# Designing an antibody Fv against a DUF2795 protein

The target is a DUF2795 domain-containing protein from Burkholderiaceae.

Target sequence: MTASGIPGESIDLQIADVLSEVQFPTNKDALVDAAREAGASNEVLAMLDGMPEQDYIDIESVTRLIGGSFSPGLGI

Starting Fv, with heavy (HC) and light (LC) chains each numbered sequentially: VH: QVQLVQSGAEVKKPGASVKVSCKASGYDIESAIMHWVRQAPGQGLEWMGETIIFFGKTTYNEKFKGKATMTRDTSTSTAYMELSSLRSEDTAVYYCTIETVAPAYTTYWGQGTLVTVSS VL: DIVMTQTPLSLSVTPGQPASISCRSSQSLVLPLVPPRLEWYLQKPGQSPKLLIYKVSNRASGVPDRFSGSGSGTGFTLKISRVEAEDVGVYYCFQLSFSPFTFGGGTKLEIK

Computed backbone of the complex, before any changes:
């Protein structure tokens, strides 16, 4: 069950929701595929696809890159 | 293997500026998040801000907005921090540090750069 | 800003004996789906800080297993099961759960 695109939810939470079933370590392509399967919004898919080509060891390694730092005002 | 080498110590007068460099080797800096941390003489550590190197996105500690400017040049694997309008209370050792995630999470620290501001 | 309060401010330990350092945050460090981003550092005399523990309880690569971290919410502990002479220095906790990221005030460990 994906919560991607829920109004008012922080981008960090939206990313965490669509990647909740992912097994780490993984790579960017696998993250995009998993998020698409989980019904992520086009915005979330674009953010994931824009990440560097590297191994990701946990969900935090993803949200540290594209979570709150990309979303204006998400420090709330 | 991973190494951060910072520019040498600086002595400055109040009102001047200084630019500290931090050159990374042994790691693809674009895969890292860099932080700057200061330590005044005999004091503890204070976080100044972070840069997500891949995107060039910097988040400052509000205390240092307008004082510090953090930049990077990925082609030379070098990050920079410029301090403006220096005052005596800016005297400190300034560290660059990166957090890395693969193959396992860790942090690497530069050797520190002493900036002394004296009248 | 989240204030990180370390206790004790200093301790003096006989080699081979345990040590315990406490770190308390002024607000909960809980994050969704991941452990709190709470780290422990050792700064040996004249050196840069070195990571010991990340995400509350994970030892960084190369850190001896006599170091362990625990805690949740607002209270965190670093334990050294058997202090060695090389453990001398200042220990800092550091939170990266919420910006601005903040260090504790430090705990100086000495050998007696």
């Amino acid at each position: 069950m994906t919560a991607s695109g829920i109004p008012g939810e922080s981008i960090d939470l939206q990313i965490a929701d669509v990647l909740s079933e992912v097994q780490f370590p993984t790579n960017k392509d696998a993250l995009v595929d998993a998020a698409r399967e989980a019904g992520a919004s086009n915005e979330v898919l674009a953010m994931l696809d824009g990440m560097p080509e590297q191994d990701y060891i946990d969900i935090e390694s993803v949200t540290r890159l594209i979570g709150g730092s990309f979303s204006p005002g998400l420090g709330i | 293997q991973v190494q951060l080498v910072q520019s040498g110590a600086e002595v400055k007068k109040p009102g001047a500026s200084v630019k500290v460099s931090c050159k990374a080797s042994g790691y693809d800096i674009e895969s890292a998040i860099m932080h700057w941390v200061r330590q005044a003489p005999g004091q503890g550590l204070e976080w100044m801000g972070e840069t997500i190197i891949f995107f060039g996105k910097t988040t400052y500690n509000e205390k240092f907005k307008g004082k510090a400017t953090m930049t990077r040049d990925t082609s030379t694997s070098t990050a920079y921090m410029e301090l403006s309008s220096l005052r005596s209370e800016d005297t400190a050792v300034y560290y660059c540090t990166i957090e890395t995630v693969a193959p396992a999470y860790t942090t690497y620290w530069g050797q520190g750069t002493l900036v002394t501001v004296s009248s | 800003d989240i204030v990180m309060t370390q206790t004790p401010l200093s301790l003096s330990v006989t080699p081979g004996q345990p040590a315990s350092i406490s770190c308390r945050s002024s607000q909960s460090l809980v994050l969704p789906l991941v452990p709190p981003r709470l780290e422990w550092y050792l700064q040996k005399p004249g050196q840069s800080p070195k990571l010991l523990i990340y995400k509350v309880s994970n030892r960084a690569s190369g850190v001896p297993d006599r170091f362990s971290g625990s805690g949740s919410g607002t209270g965190f502990t670093l334990k050294i099961s058997r202090v060695e002479a090389e453990d001398v220095g200042v220990y800092y906790c550091f939170q990266l759960s919420f910006s601005p990221f903040t260090f504790g005030g430090g705990t100086k460990l000495e050998i007696k």

All structures and outcomes here are computed predictions, not measurements.

## The surface around target Q54 and E60

The first mutant is HC A102S with LC V34L/P35S. HC A102 grazes target D55 and I57, LC V34 grazes I59 and E60, and LC P35 makes no lasting contact. Binding is predicted to strengthen, and this becomes the baseline. HC S102 hydrogen-bonds to the target's D55 backbone, LC L34 covers D12, A16, I59 and E60, and LC S35 bonds to E60 through both backbone and side chain. Replacing proline frees a backbone NH, which probably suits this acidic site, though no mutation is isolated.

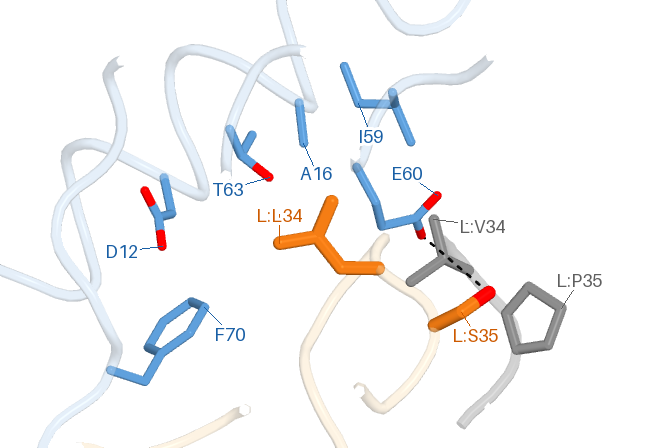
LC V34L/P35S near target A16, I59 and E60, with old side chains gray, new ones orange and target residues blue. The close-ups each come from a single predicted structure, whose polar contacts are dashed; the text follows the consensus of the predictions, so the two can differ.

Next comes HC H35Y/Y105F with LC S35K. All three original residues form hydrogen bonds: HC H35 to target R64, HC Y105 to D58 and S61, and LC S35 to E60. The mutant is predicted to weaken binding. Of those bonds, only the one from the LC backbone survives, suggesting that these polar side chains matter collectively.

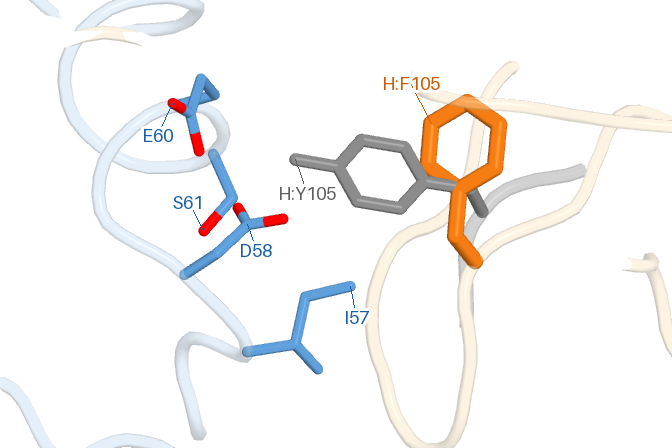
HC Y105F near target I57, D58 and S61.

HC S31L replaces a serine that now only brushes target Q54. This single mutation is predicted to strengthen binding and joins the baseline. Leucine rests against target P52 and Q54, and the Fv repositions, bringing LC F101 onto R64 while giving up hydrogen bonds to D55 and D58. The added nonpolar contact probably outweighs those losses.

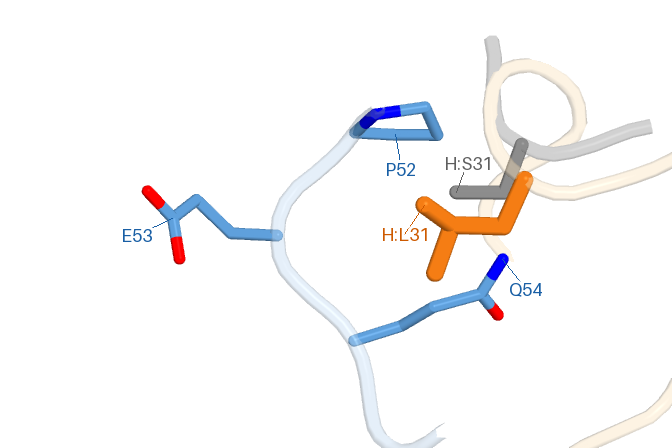
HC S31L beside target P52 and Q54.

HC Y27K changes another residue at the fringe of target Q54. Predicted binding weakens. Lysine finds no stable partner, but so small a contact change explains little; the tyrosine may support its own loop.

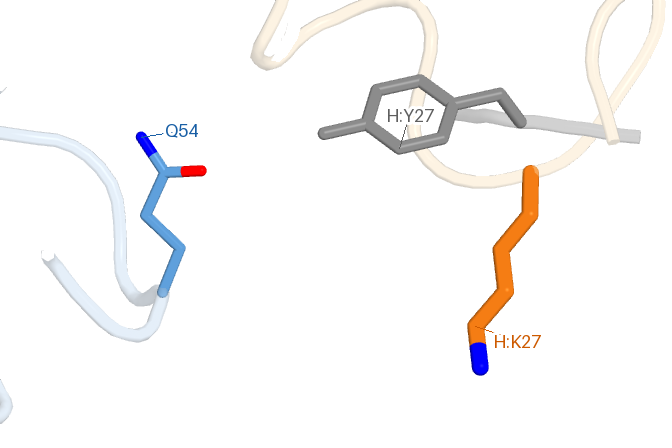
HC Y27K near target Q54.

## The patches around target L65, P52 and A16

In HC I52E with LC R37D/L96I, the original HC I52 lies against target L65, while LC R37 and, faintly, LC L96 touch R64. Binding is predicted to weaken greatly. The complex cannot be modelled reliably, so new contacts are unknown, although a charge beside nonpolar L65 is a plausible liability.

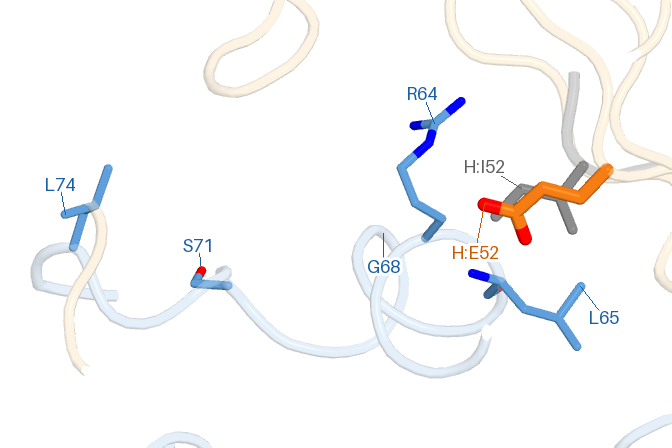
HC I52E near target R64 and L65.

HC F54H with LC L33G/S97M alters two patches. HC F54 covers target M51 and P52, LC L33 covers L13, A16 and D17, and LC S97 has no regular partner. Predicted binding is about unchanged, and the baseline stays. Histidine keeps target P52 and hydrogen-bonds to the G50 backbone. Glycine gives up most of leucine's packing, but LC L31 takes over target L13, perhaps compensating.

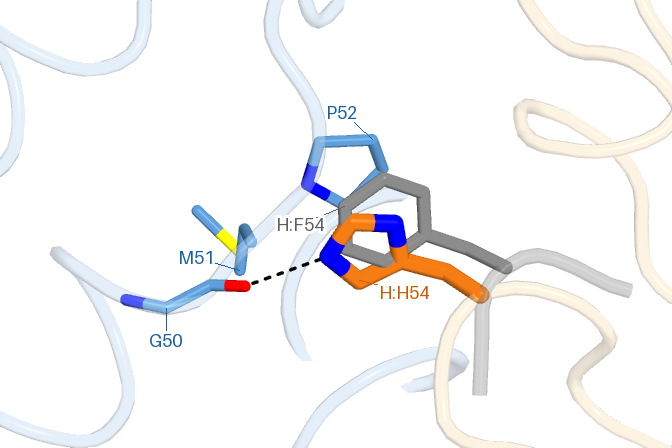
HC F54H beside target G50, M51 and P52.

Another mutant combines HC F55N with LC L34I/S35D. HC F55 contacts target G50, I66 and I76; LC L34 spans D12, A16, I59, E60 and T63; and the LC S35 backbone bonds to E60. The prediction is weaker binding. In a shifted complex, asparagine only skims target L65, isoleucine keeps just I59 and E60, and aspartate loses the bond. Reduced packing and repulsion from E60 may both contribute.

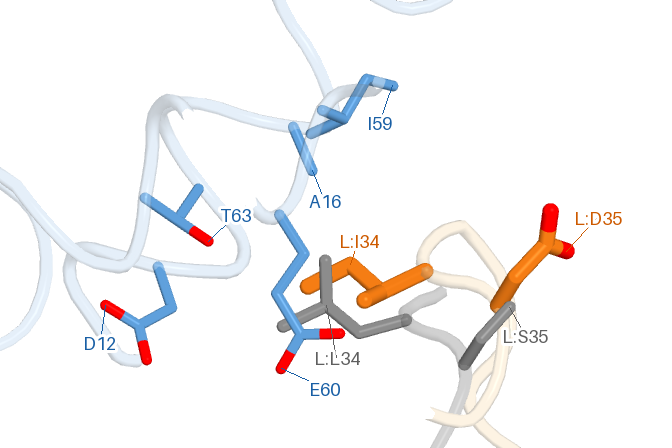
LC L34I/S35D near target I59, E60 and T63.

HC L31S/T59L/P103Y replaces the leucine on target P52 and Q54, an unengaged threonine, and a proline grazing I57. A large weakening of binding is predicted. As the Fv shifts, serine hydrogen-bonds to target Q54, while the other new residues make only glancing contacts. Losing the P52 contact probably hurts, but may not explain the whole drop.

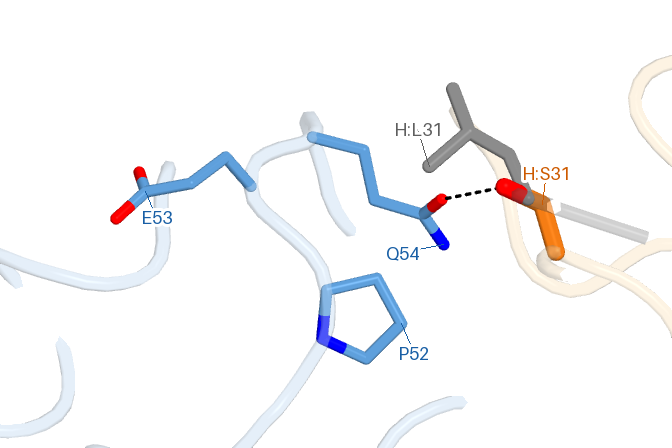
HC L31S beside target P52 and Q54.

LC L33M exchanges the side chain lying on target L13, A16 and D17. Predicted binding holds level, and leucine is retained. Methionine reaches the same residues, so either nonpolar chain seems adequate.

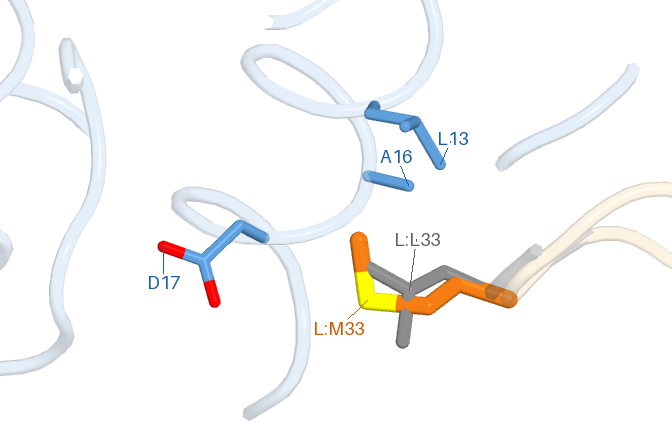
LC L33M against target L13, A16 and D17.

LC L33N/R37L/S97M changes that same leucine, the arginine against target R64, and a serine without a partner. Binding is predicted to stay much the same, so none is kept. Asparagine holds only target A16, but LC L31 covers L13, LC L37 meets E60 and R64, and LC L96 also meets R64. Relief of repulsion between the arginines may offset lost packing.

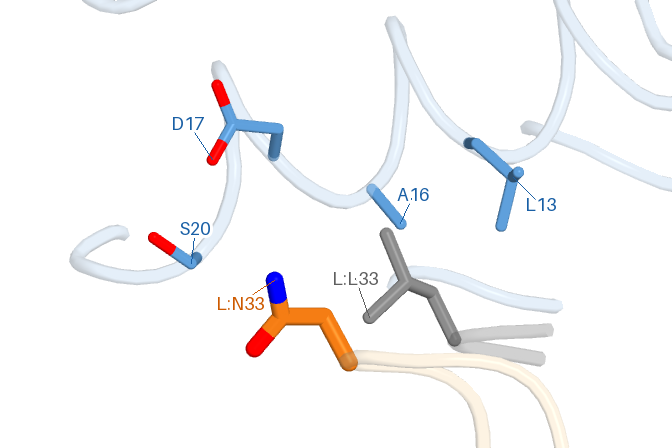
LC L33N near target L13, A16 and D17.

## HC CDR2 and its neighbours

HC L31I/F54M/F55Y changes residues that together cover target G50, M51, P52, Q54, I66 and I76. It is predicted to weaken binding sharply. The Fv moves, with isoleucine and methionine retaining only target P52, and tyrosine only I66. Side-chain shape apparently matters here as well as hydrophobicity.

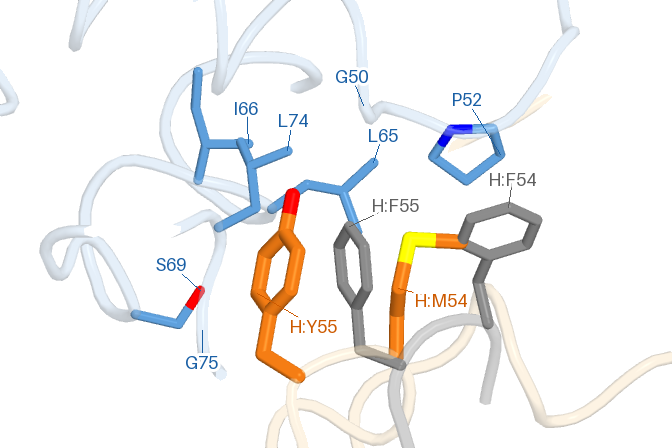
HC F54M/F55Y near target P52, L65 and I66.

HC F55L/K57R with LC L34F replaces the ring on target G50, I66 and I76, an unengaged lysine, and the leucine bridging target A16 and I59. Modelled binding weakens. HC R57 bonds to the target's G67 backbone, but HC L55 merely brushes L65, and LC F34 keeps only I59 and E60. The new bond probably cannot repay the lost packing.

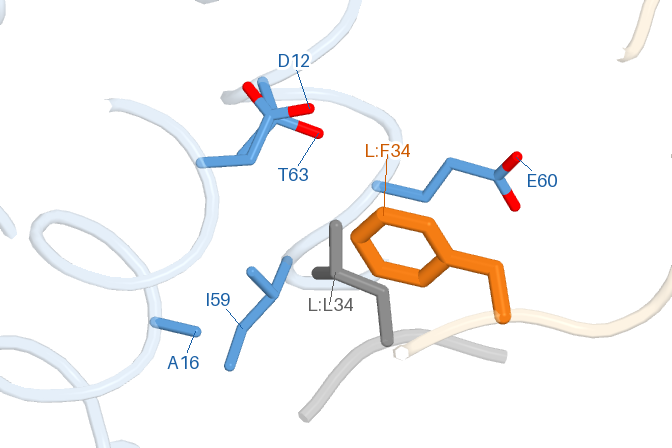
LC L34F near target A16, I59 and E60.

HC F55N/T107I with LC S97Q changes the same ring and two residues lacking consistent contacts. This combination is predicted to weaken binding. Asparagine again only skims target L65, and new LC contacts with target F70 appear insufficient to replace the ring's.

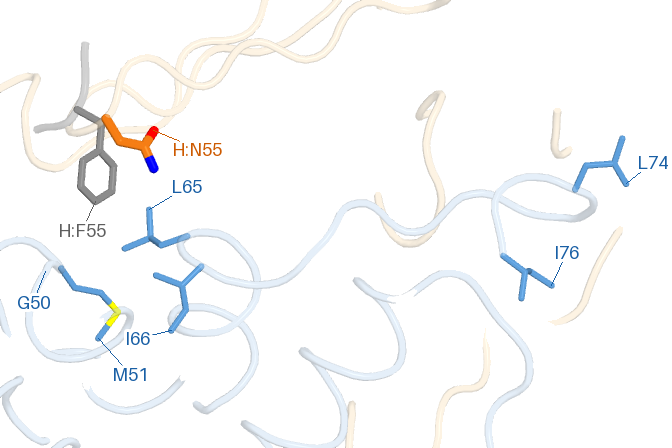
HC F55N near target G50, L65, I66 and I76.

## Around target R64 and L13

HC E50P/F54L/Y105V replaces a glutamate salt-bridged to target R64, the ring on M51 and P52, and a tyrosine now just grazing I57. Predicted binding falls steeply, and no dependable arrangement emerges. Removing the charge partner is a likely cause, and proline could also distort the backbone.

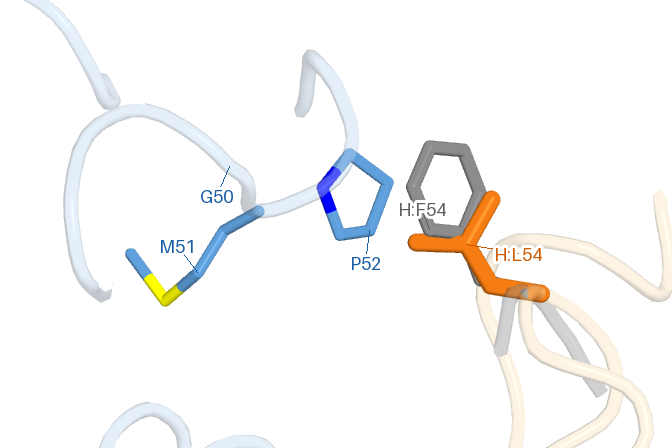
HC F54L, overlaid on the baseline's pose, near target G50, M51 and P52.

In HC I33Y/K57M with LC S97F, only the isoleucine starts with target contacts, at R64 and L65. Much weaker binding is predicted. Tyrosine keeps both and bonds to the target's S61 backbone, but HC F55 loses G50, LC L33 loses L13 and LC F101 loses R64. The larger ring may disturb the surrounding fit.

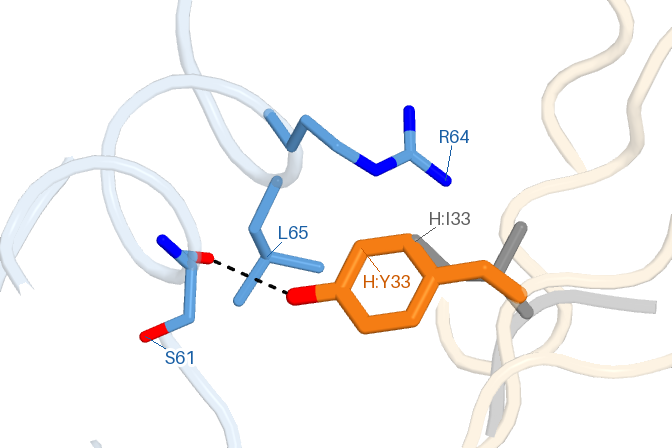
HC I33Y beside target S61, R64 and L65.

LC L31Y/R37L/S99L changes the arginine beside target R64 and two residues without stable contacts. The mutant is predicted to strengthen binding and becomes the baseline. With the Fv repositioned, LC Y31 hydrogen-bonds to target S10 and lies on L13, LC L37 meets E60 and R64, and LC L99 stays unengaged. The tyrosine's contacts and reduced repulsion plausibly help, though LC R37L also appeared in a neutral mutant.

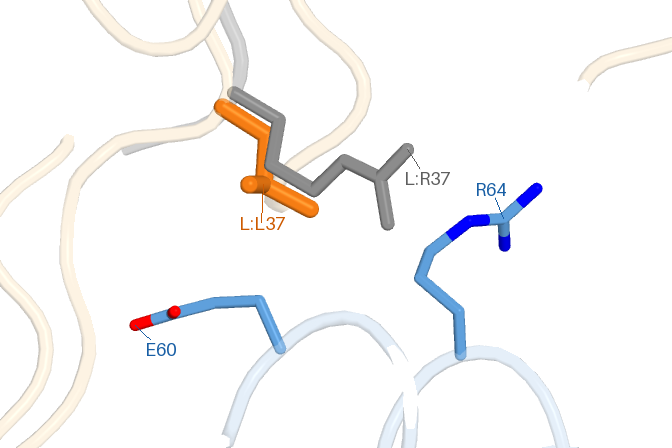
LC R37L beside target E60 and R64.

HC I52L with LC L33F/F101L alters the contacts with target L65, the L13/A16/D17 patch and R64, respectively. Binding is predicted to weaken greatly. LC F33 adds target S20, but both new leucines make only faint contact, and LC Y31 loses its bond to S10. Looser packing around target R64 and L65 probably dominates.

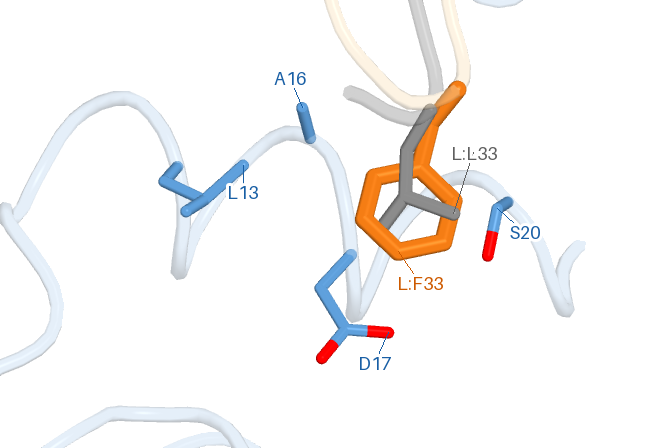
LC L33F near target L13, A16, D17 and S20.

## The whole interface

The best design carries HC S31L/A102S and LC L31Y/V34L/P35S/R37L/S99L, and is predicted to bind far more strongly than the starting Fv.

Final sequence: VH: QVQLVQSGAEVKKPGASVKVSCKASGYDIELAIMHWVRQAPGQGLEWMGETIIFFGKTTYNEKFKGKATMTRDTSTSTAYMELSSLRSEDTAVYYCTIETVSPAYTTYWGQGTLVTVSS VL: DIVMTQTPLSLSVTPGQPASISCRSSQSLVYPLLSPLLEWYLQKPGQSPKLLIYKVSNRASGVPDRFSGSGSGTGFTLKISRVEAEDVGVYYCFQLSFLPFTFGGGTKLEIK

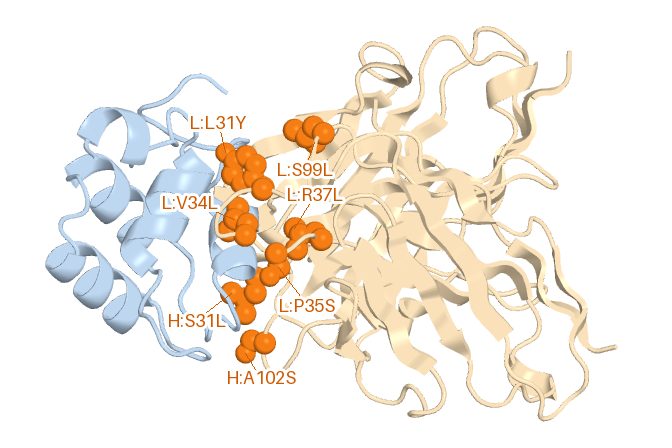
The final complex, with the target pale blue, the binder pale orange and side chains that differ from the start as orange spheres.

The predictions favor surrounding target R64 with acidic HC E50 and E99, a hydrogen bond from HC H35, and nonpolar LC L37, L96 and F101. Nearby, they favor isoleucines at HC 33 and 52 against target L65, leucine at HC 31 against P52, and phenylalanine at HC 55 against G50 and I66. Target E60 is met by nonpolar LC L34, small polar LC S35 and basic LC K55, while LC Y31 reaches target S10 and L13.

LC 33 appears tolerant, and HC 54 may accept histidine. The predictions discourage replacing HC F55 or I52, enlarging HC I33, removing an acidic partner of target R64, or placing an acid beside target E60. Most of these preferences are inferred from combined mutations; only HC S31L shows a predicted gain on its own.